Q: The target is an XRE-family HTH domain transcriptional regulator from Lachnospiraceae: MEYEGWKVGQEIRKLRNQKNMTIEELSFKLGMSTSHINQLELGSRKMSIDLLYKIMGELEADANTVLAIPVKSEKRKGISIDAELEGIPSEKKMYLMGIFSQMIQTFPGELC

The starting antibody Fv, numbered sequentially along its heavy chain (HC) and light chain (LC), is: VH: EVQLQQPGPVLVKPGASVRMSCKASGYTFTDHGINWVKQSHGKSLEWIGIIAPKHGLIKYNQKFKGKATLTVDTSSSTAYMELNSLTSEDSAVYYCTRKDVTDYSYRGLAYWGQGTSVTVSS VL: DVVLTQTPLSLPVNIGDQASISCKSTKSLLFDEDIADLDWYLQKPGQSPQLLIYLVSNRYSGVPDRFSGSGSGTDFTLKISRVEAEDLGVYYCFQSLYGRTFGSGTKLEIK

A: All structures here are computed, and every effect on binding is judged from those models rather than measured.

Q: What does the first step, LC L55H in CDR-L2, do?

A: It is predicted to be severely damaging. LC L55 only grazes target S35 and Q39, yet with histidine the complex cannot be modelled reliably. Such light contacts do not explain so large a loss.

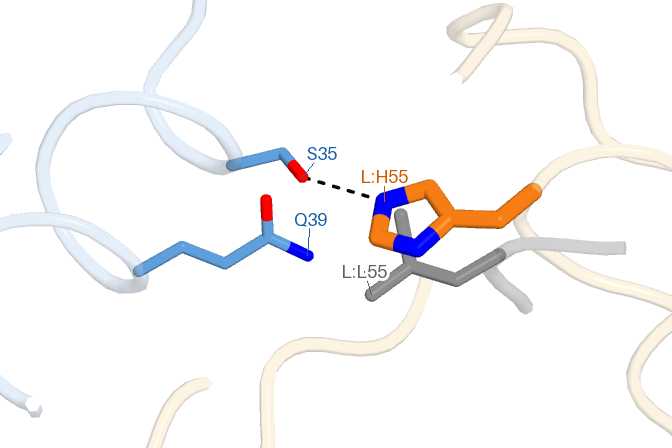
LC L55H near target S35 and Q39, with the old side chain gray, the new one orange and target residues blue. The close-ups each come from a single predicted structure, whose polar contacts are dashed; a bond that most other predictions lack is treated as absent in the text.

Q: How about HC Y104L in CDR-H3?

A: It ranks lower than the starting design. The tyrosine lies against target R13, while the leucine variant has no dependable placement. A flat ring may suit arginine's charged group better than a branched hydrocarbon does.

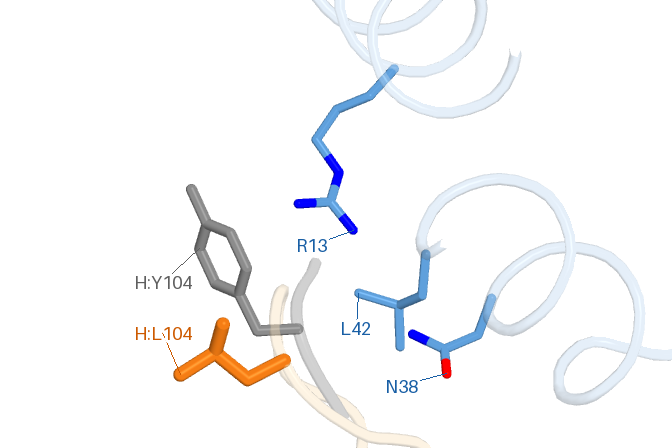
HC Y104L beside target R13, N38 and L42.

Q: And LC L55I?

A: It is predicted to be tolerated, with no gain, so leucine stays. Isoleucine brushes target S35 and Q39 just as leucine does, although LC D32 loses its salt bridge to target R45. Similar size and hydrophobicity probably make it an easier fit than histidine.

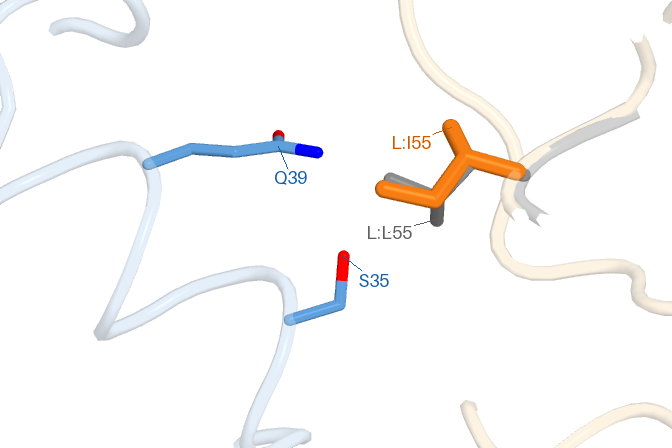
LC L55I beside target S35 and Q39.

Q: What happens with HC S105R in CDR-H3?

A: The calculation strongly disfavors it. Serine makes only glancing contact with target N38, and arginine leaves the binding mode uncertain. A long, positive side chain may be unwelcome in a loop facing target R13 and R16.

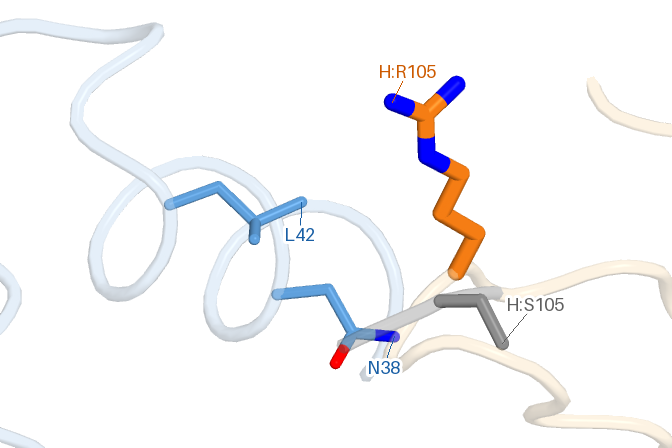
HC S105R near target N38 and L42.

Q: What about HC D31R in CDR-H1?

A: It ranks far lower. The aspartate sits at the fringe of target T22 and E24, and no trustworthy complex emerges with arginine. The charge reversal might repel target R16, but the contacts do not establish a cause.

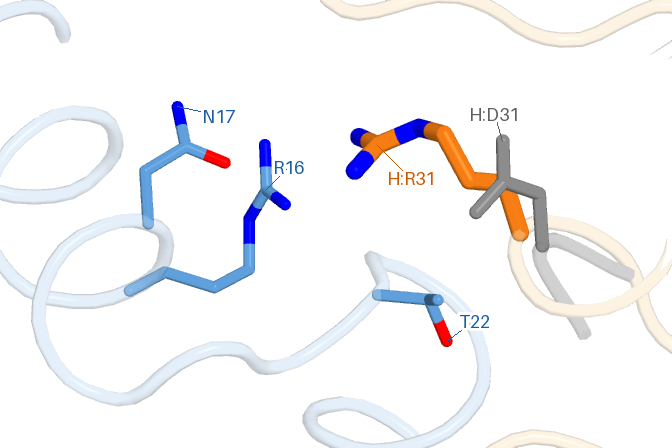
HC D31R near target R16, N17 and T22.

Q: How does HC Y104D fare together with LC F31Y in CDR-L1?

A: The pair is predicted to be advantageous and becomes the best design so far. HC D104 replaces the ring's contact with a salt bridge to target R13, a charge pairing that leucine could not offer. LC Y31 keeps the phenylalanine's contact with target H36 but, in this model, not those with M32 and R45.

Elsewhere, HC D103 gains a backbone hydrogen bond to target N38, while HC K54 loses its hydrogen bond to target N20, HC V101 its contact with target T34, and LC D32 its bridge to target R45. The new salt bridge is a plausible source of the gain, but neither substitution can be credited alone.

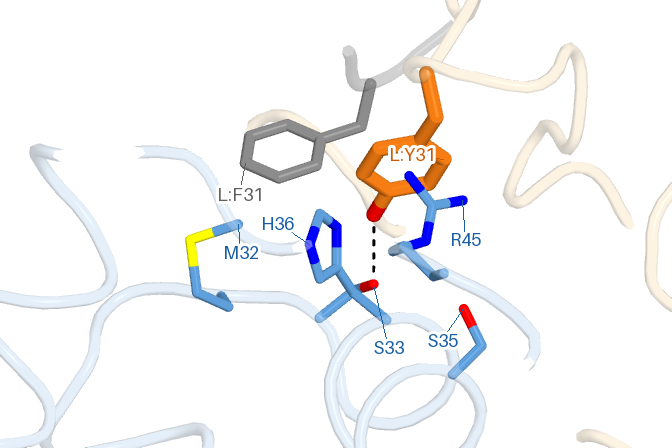
LC F31Y among target M32, S33, S35, H36 and R45.

Q: On that background, what does HC A52L in CDR-H2 do?

A: It ranks higher and is carried forward. Alanine by now scarcely reaches target E25, whereas leucine nestles against E24, E25 and F28 on a target helix. It probably fills space beside the aromatic ring and the glutamates' hydrocarbon stems. HC K54 regains its hydrogen bond to target N20 while losing its packing against N20 and T22.

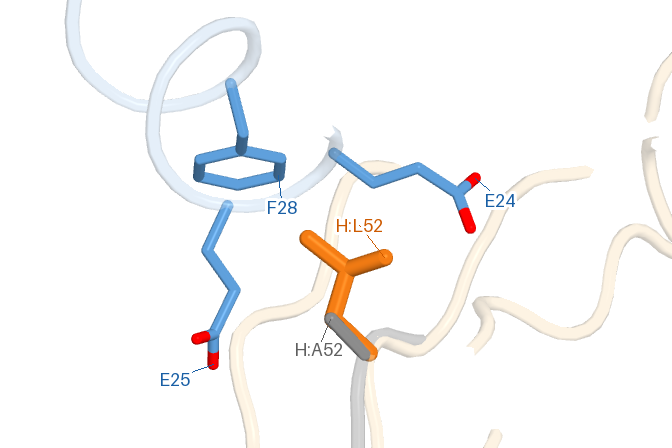
HC A52L beside target E24, E25 and F28.

Q: And HC V101L in CDR-H3?

A: This step is heavily disfavored. Valine rests against target E24, and leucine extends to target I23 and T34 as well. Around it, HC K99 trades its hydrogen bond to target T34 for packing there and a salt bridge to target E24. A backbone hydrogen bond to target R13 moves from HC D103 to HC D104, and HC L57 loses target K29. The extra bulk may displace the loop, so added contacts need not mean a better fit.

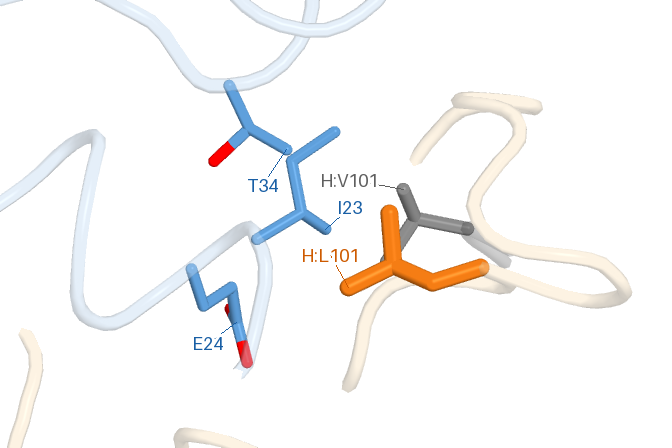
HC V101L beside target I23, E24 and T34.

Q: What comes of HC D103M with HC D104G?

A: Together they are predicted to be very damaging. HC D103 normally forms a salt bridge with target R16 and backbone hydrogen bonds with target R13 and N38, while HC D104 pairs with R13. The variant cannot be placed with confidence. Losing both negative charges is a likely cause, and glycine may also loosen the loop.

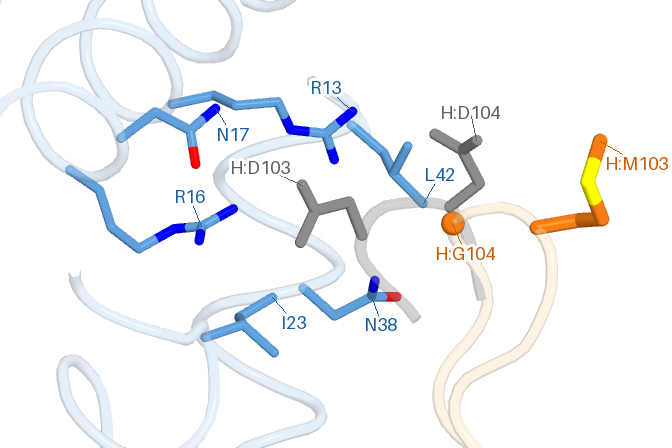
HC D103M and D104G, laid onto the earlier design's pose, near target R13, R16 and N38.

Q: What if the pair is HC D103S and HC D104V?

A: That ranks far below the best design so far. Serine retains the backbone hydrogen bond to target R13, and valine merely skims target N38 and L42. Both salt bridges are gone, and new contacts from HC K54 to target T22 and HC V101 to target T34 do not compensate. This again suggests that the target's arginines need acidic partners.

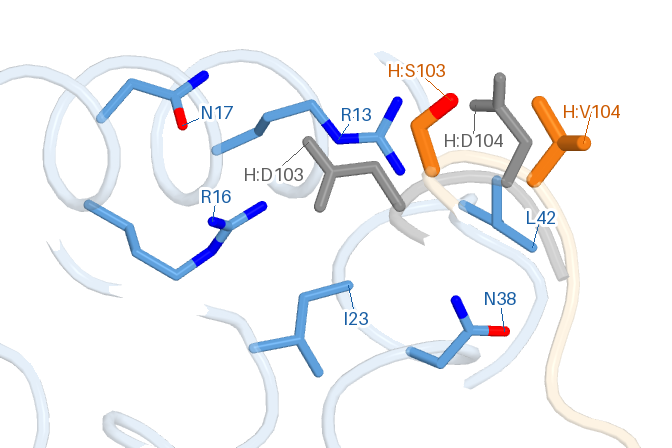
HC D103S and D104V near target R13, R16, N38 and L42.

Q: How does HC K99L in CDR-H3 turn out?

A: It is favored by the calculation and joins the best design so far. Lysine's hydrogen bond to target T34 gives way to leucine packing against target E24 and T34, and HC K54 settles against target N20. Leucine may cover this patch without the cost of partly burying a charge.

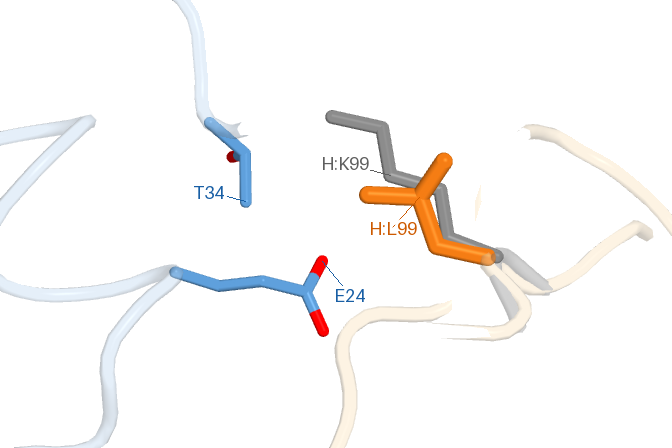
HC K99L beside target E24 and T34.

Q: What about HC L52N?

A: It ranks much lower. Of leucine's contacts with target E24, E25 and F28, asparagine keeps only E25. HC H32 gains a hydrogen bond to target E24, and HC K54 swaps its bond to target N20 for contact with T22. Together with the alanine result, this suggests that the site needs nonpolar bulk reaching target F28.

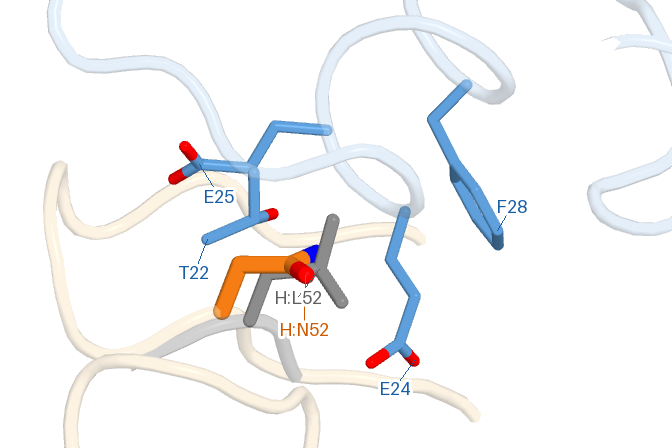
HC L52N beside target T22, E24, E25 and F28.

Q: And HC I50Y in CDR-H2 combined with HC L99Y?

A: The combination is disfavored. HC I50 at this stage only grazes target E24, and its replacement leans on target F28. HC Y99, however, loses leucine's packing against target E24 and T34, keeping just a faint touch on E24, and HC L57 loses target K29. The ring may fit poorly at HC position 99, though the two effects cannot be separated.

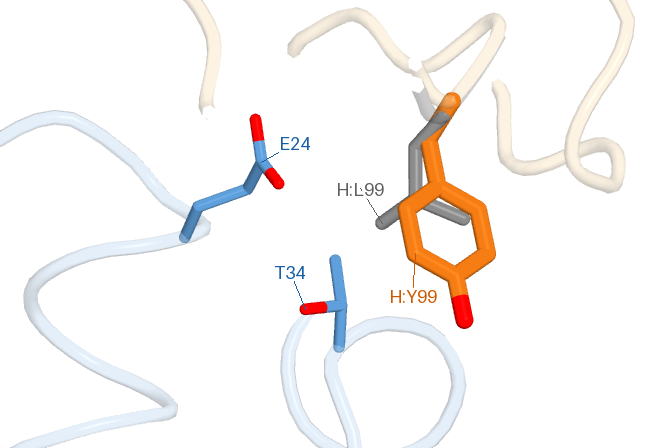
HC L99Y beside target E24 and T34.

Q: What does HC D103T do by itself?

A: It is predicted to be damaging. Threonine keeps the backbone hydrogen bond to target R13 but loses the packing there, the bond to target N38 and the salt bridge to target R16. New contacts from HC H32 to target E24 and HC K54 to target T22 do not make up for this. Aspartate thus seems worth keeping despite the like charge of target E41 nearby.

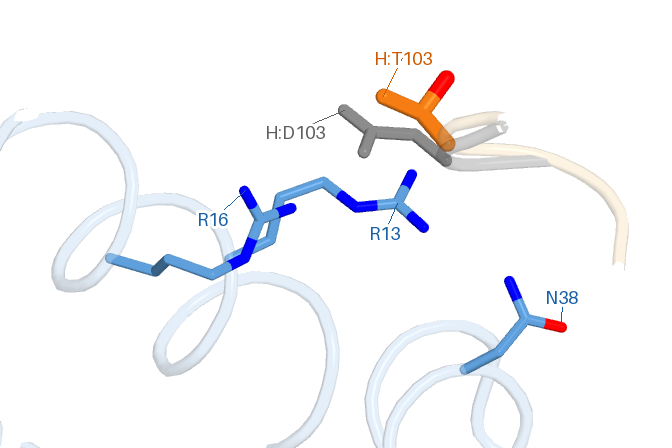
HC D103T beside target R13, R16 and N38.

Q: How about HC Y106L in CDR-H3 with LC Y31R?

A: This step ranks lower. Leucine meets target T34, S35 and N38 as tyrosine does. LC Y31 now contacts both target M32 and H36, and arginine keeps only M32. Hydrogen bonds from HC K54 to target N20 and HC D103 to target N38 also disappear. Aromatic rings may cover this surface better, but either substitution could be responsible.

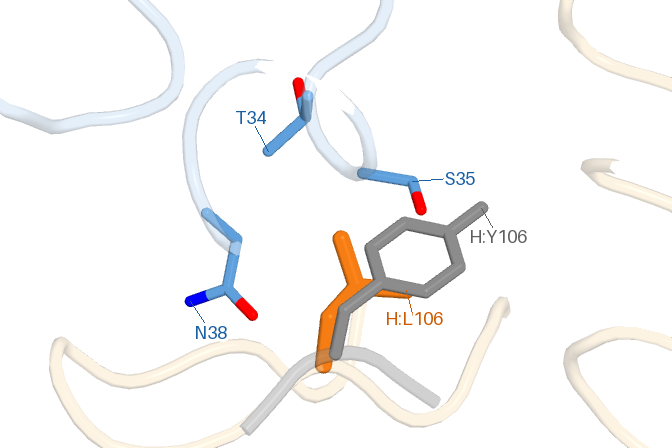
HC Y106L beside target T34, S35 and N38.

Q: And LC S96D in CDR-L3?

A: It is predicted to be tolerated, ranking about level, and is not kept. Aspartate presses against target S33, which serine hardly reaches. Meanwhile, a salt bridge that LC D34 makes with target R45 in the best design so far is lost, perhaps cancelling any benefit.

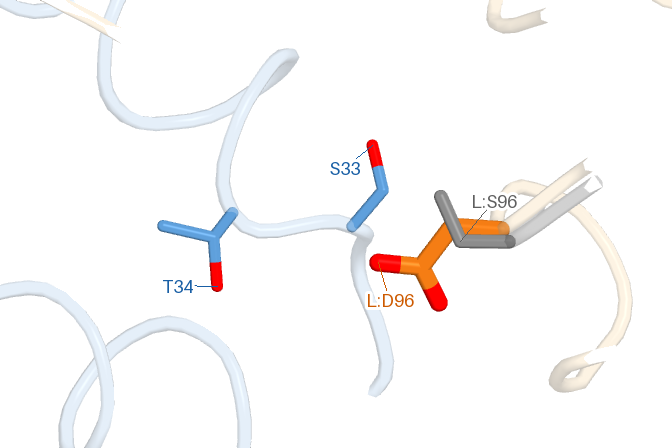
LC S96D beside target S33 and T34.

Q: Which design is best overall?

A: The one carrying HC A52L, HC K99L, HC Y104D and LC F31Y. It ranks far higher than the start, and its interface is predicted with confidence.

Its sequence is: VH: EVQLQQPGPVLVKPGASVRMSCKASGYTFTDHGINWVKQSHGKSLEWIGIILPKHGLIKYNQKFKGKATLTVDTSSSTAYMELNSLTSEDSAVYYCTRLDVTDDSYRGLAYWGQGTSVTVSS VL: DVVLTQTPLSLPVNIGDQASISCKSTKSLLYDEDIADLDWYLQKPGQSPQLLIYLVSNRYSGVPDRFSGSGSGTDFTLKISRVEAEDLGVYYCFQSLYGRTFGSGTKLEIK

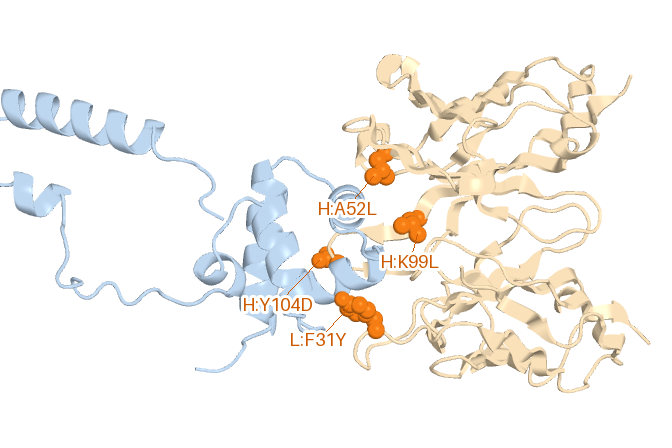
The final complex, with the target pale blue, the binder pale orange and the side chains that differ from the start as orange spheres.

Q: What does this target want from a binder?

A: The predictions favor aspartates at HC 103 and 104, facing target R16 and R13, and leucines at HC 52 and 99, covering target E24, E25, F28 and T34. They also favor keeping a compact valine at HC 101 and, less certainly, aromatic rings at HC 106 and LC 31 along the target stretch from M32 to N38.

The modelled interface also rests on positions that are never varied here. HC G33, H55 and T102 form hydrogen bonds with target E24, E25 and N38 respectively, and HC L57 and K59 lie against target F28. LC D37 bonds to target S33 and S35, and LC D34 pairs with target R45.

The predictions disfavor removing the acidic pair in CDR-H3, placing arginine at HC 31 or 105, enlarging HC V101 to leucine, and replacing leucine with asparagine at HC 52 or histidine at LC 55.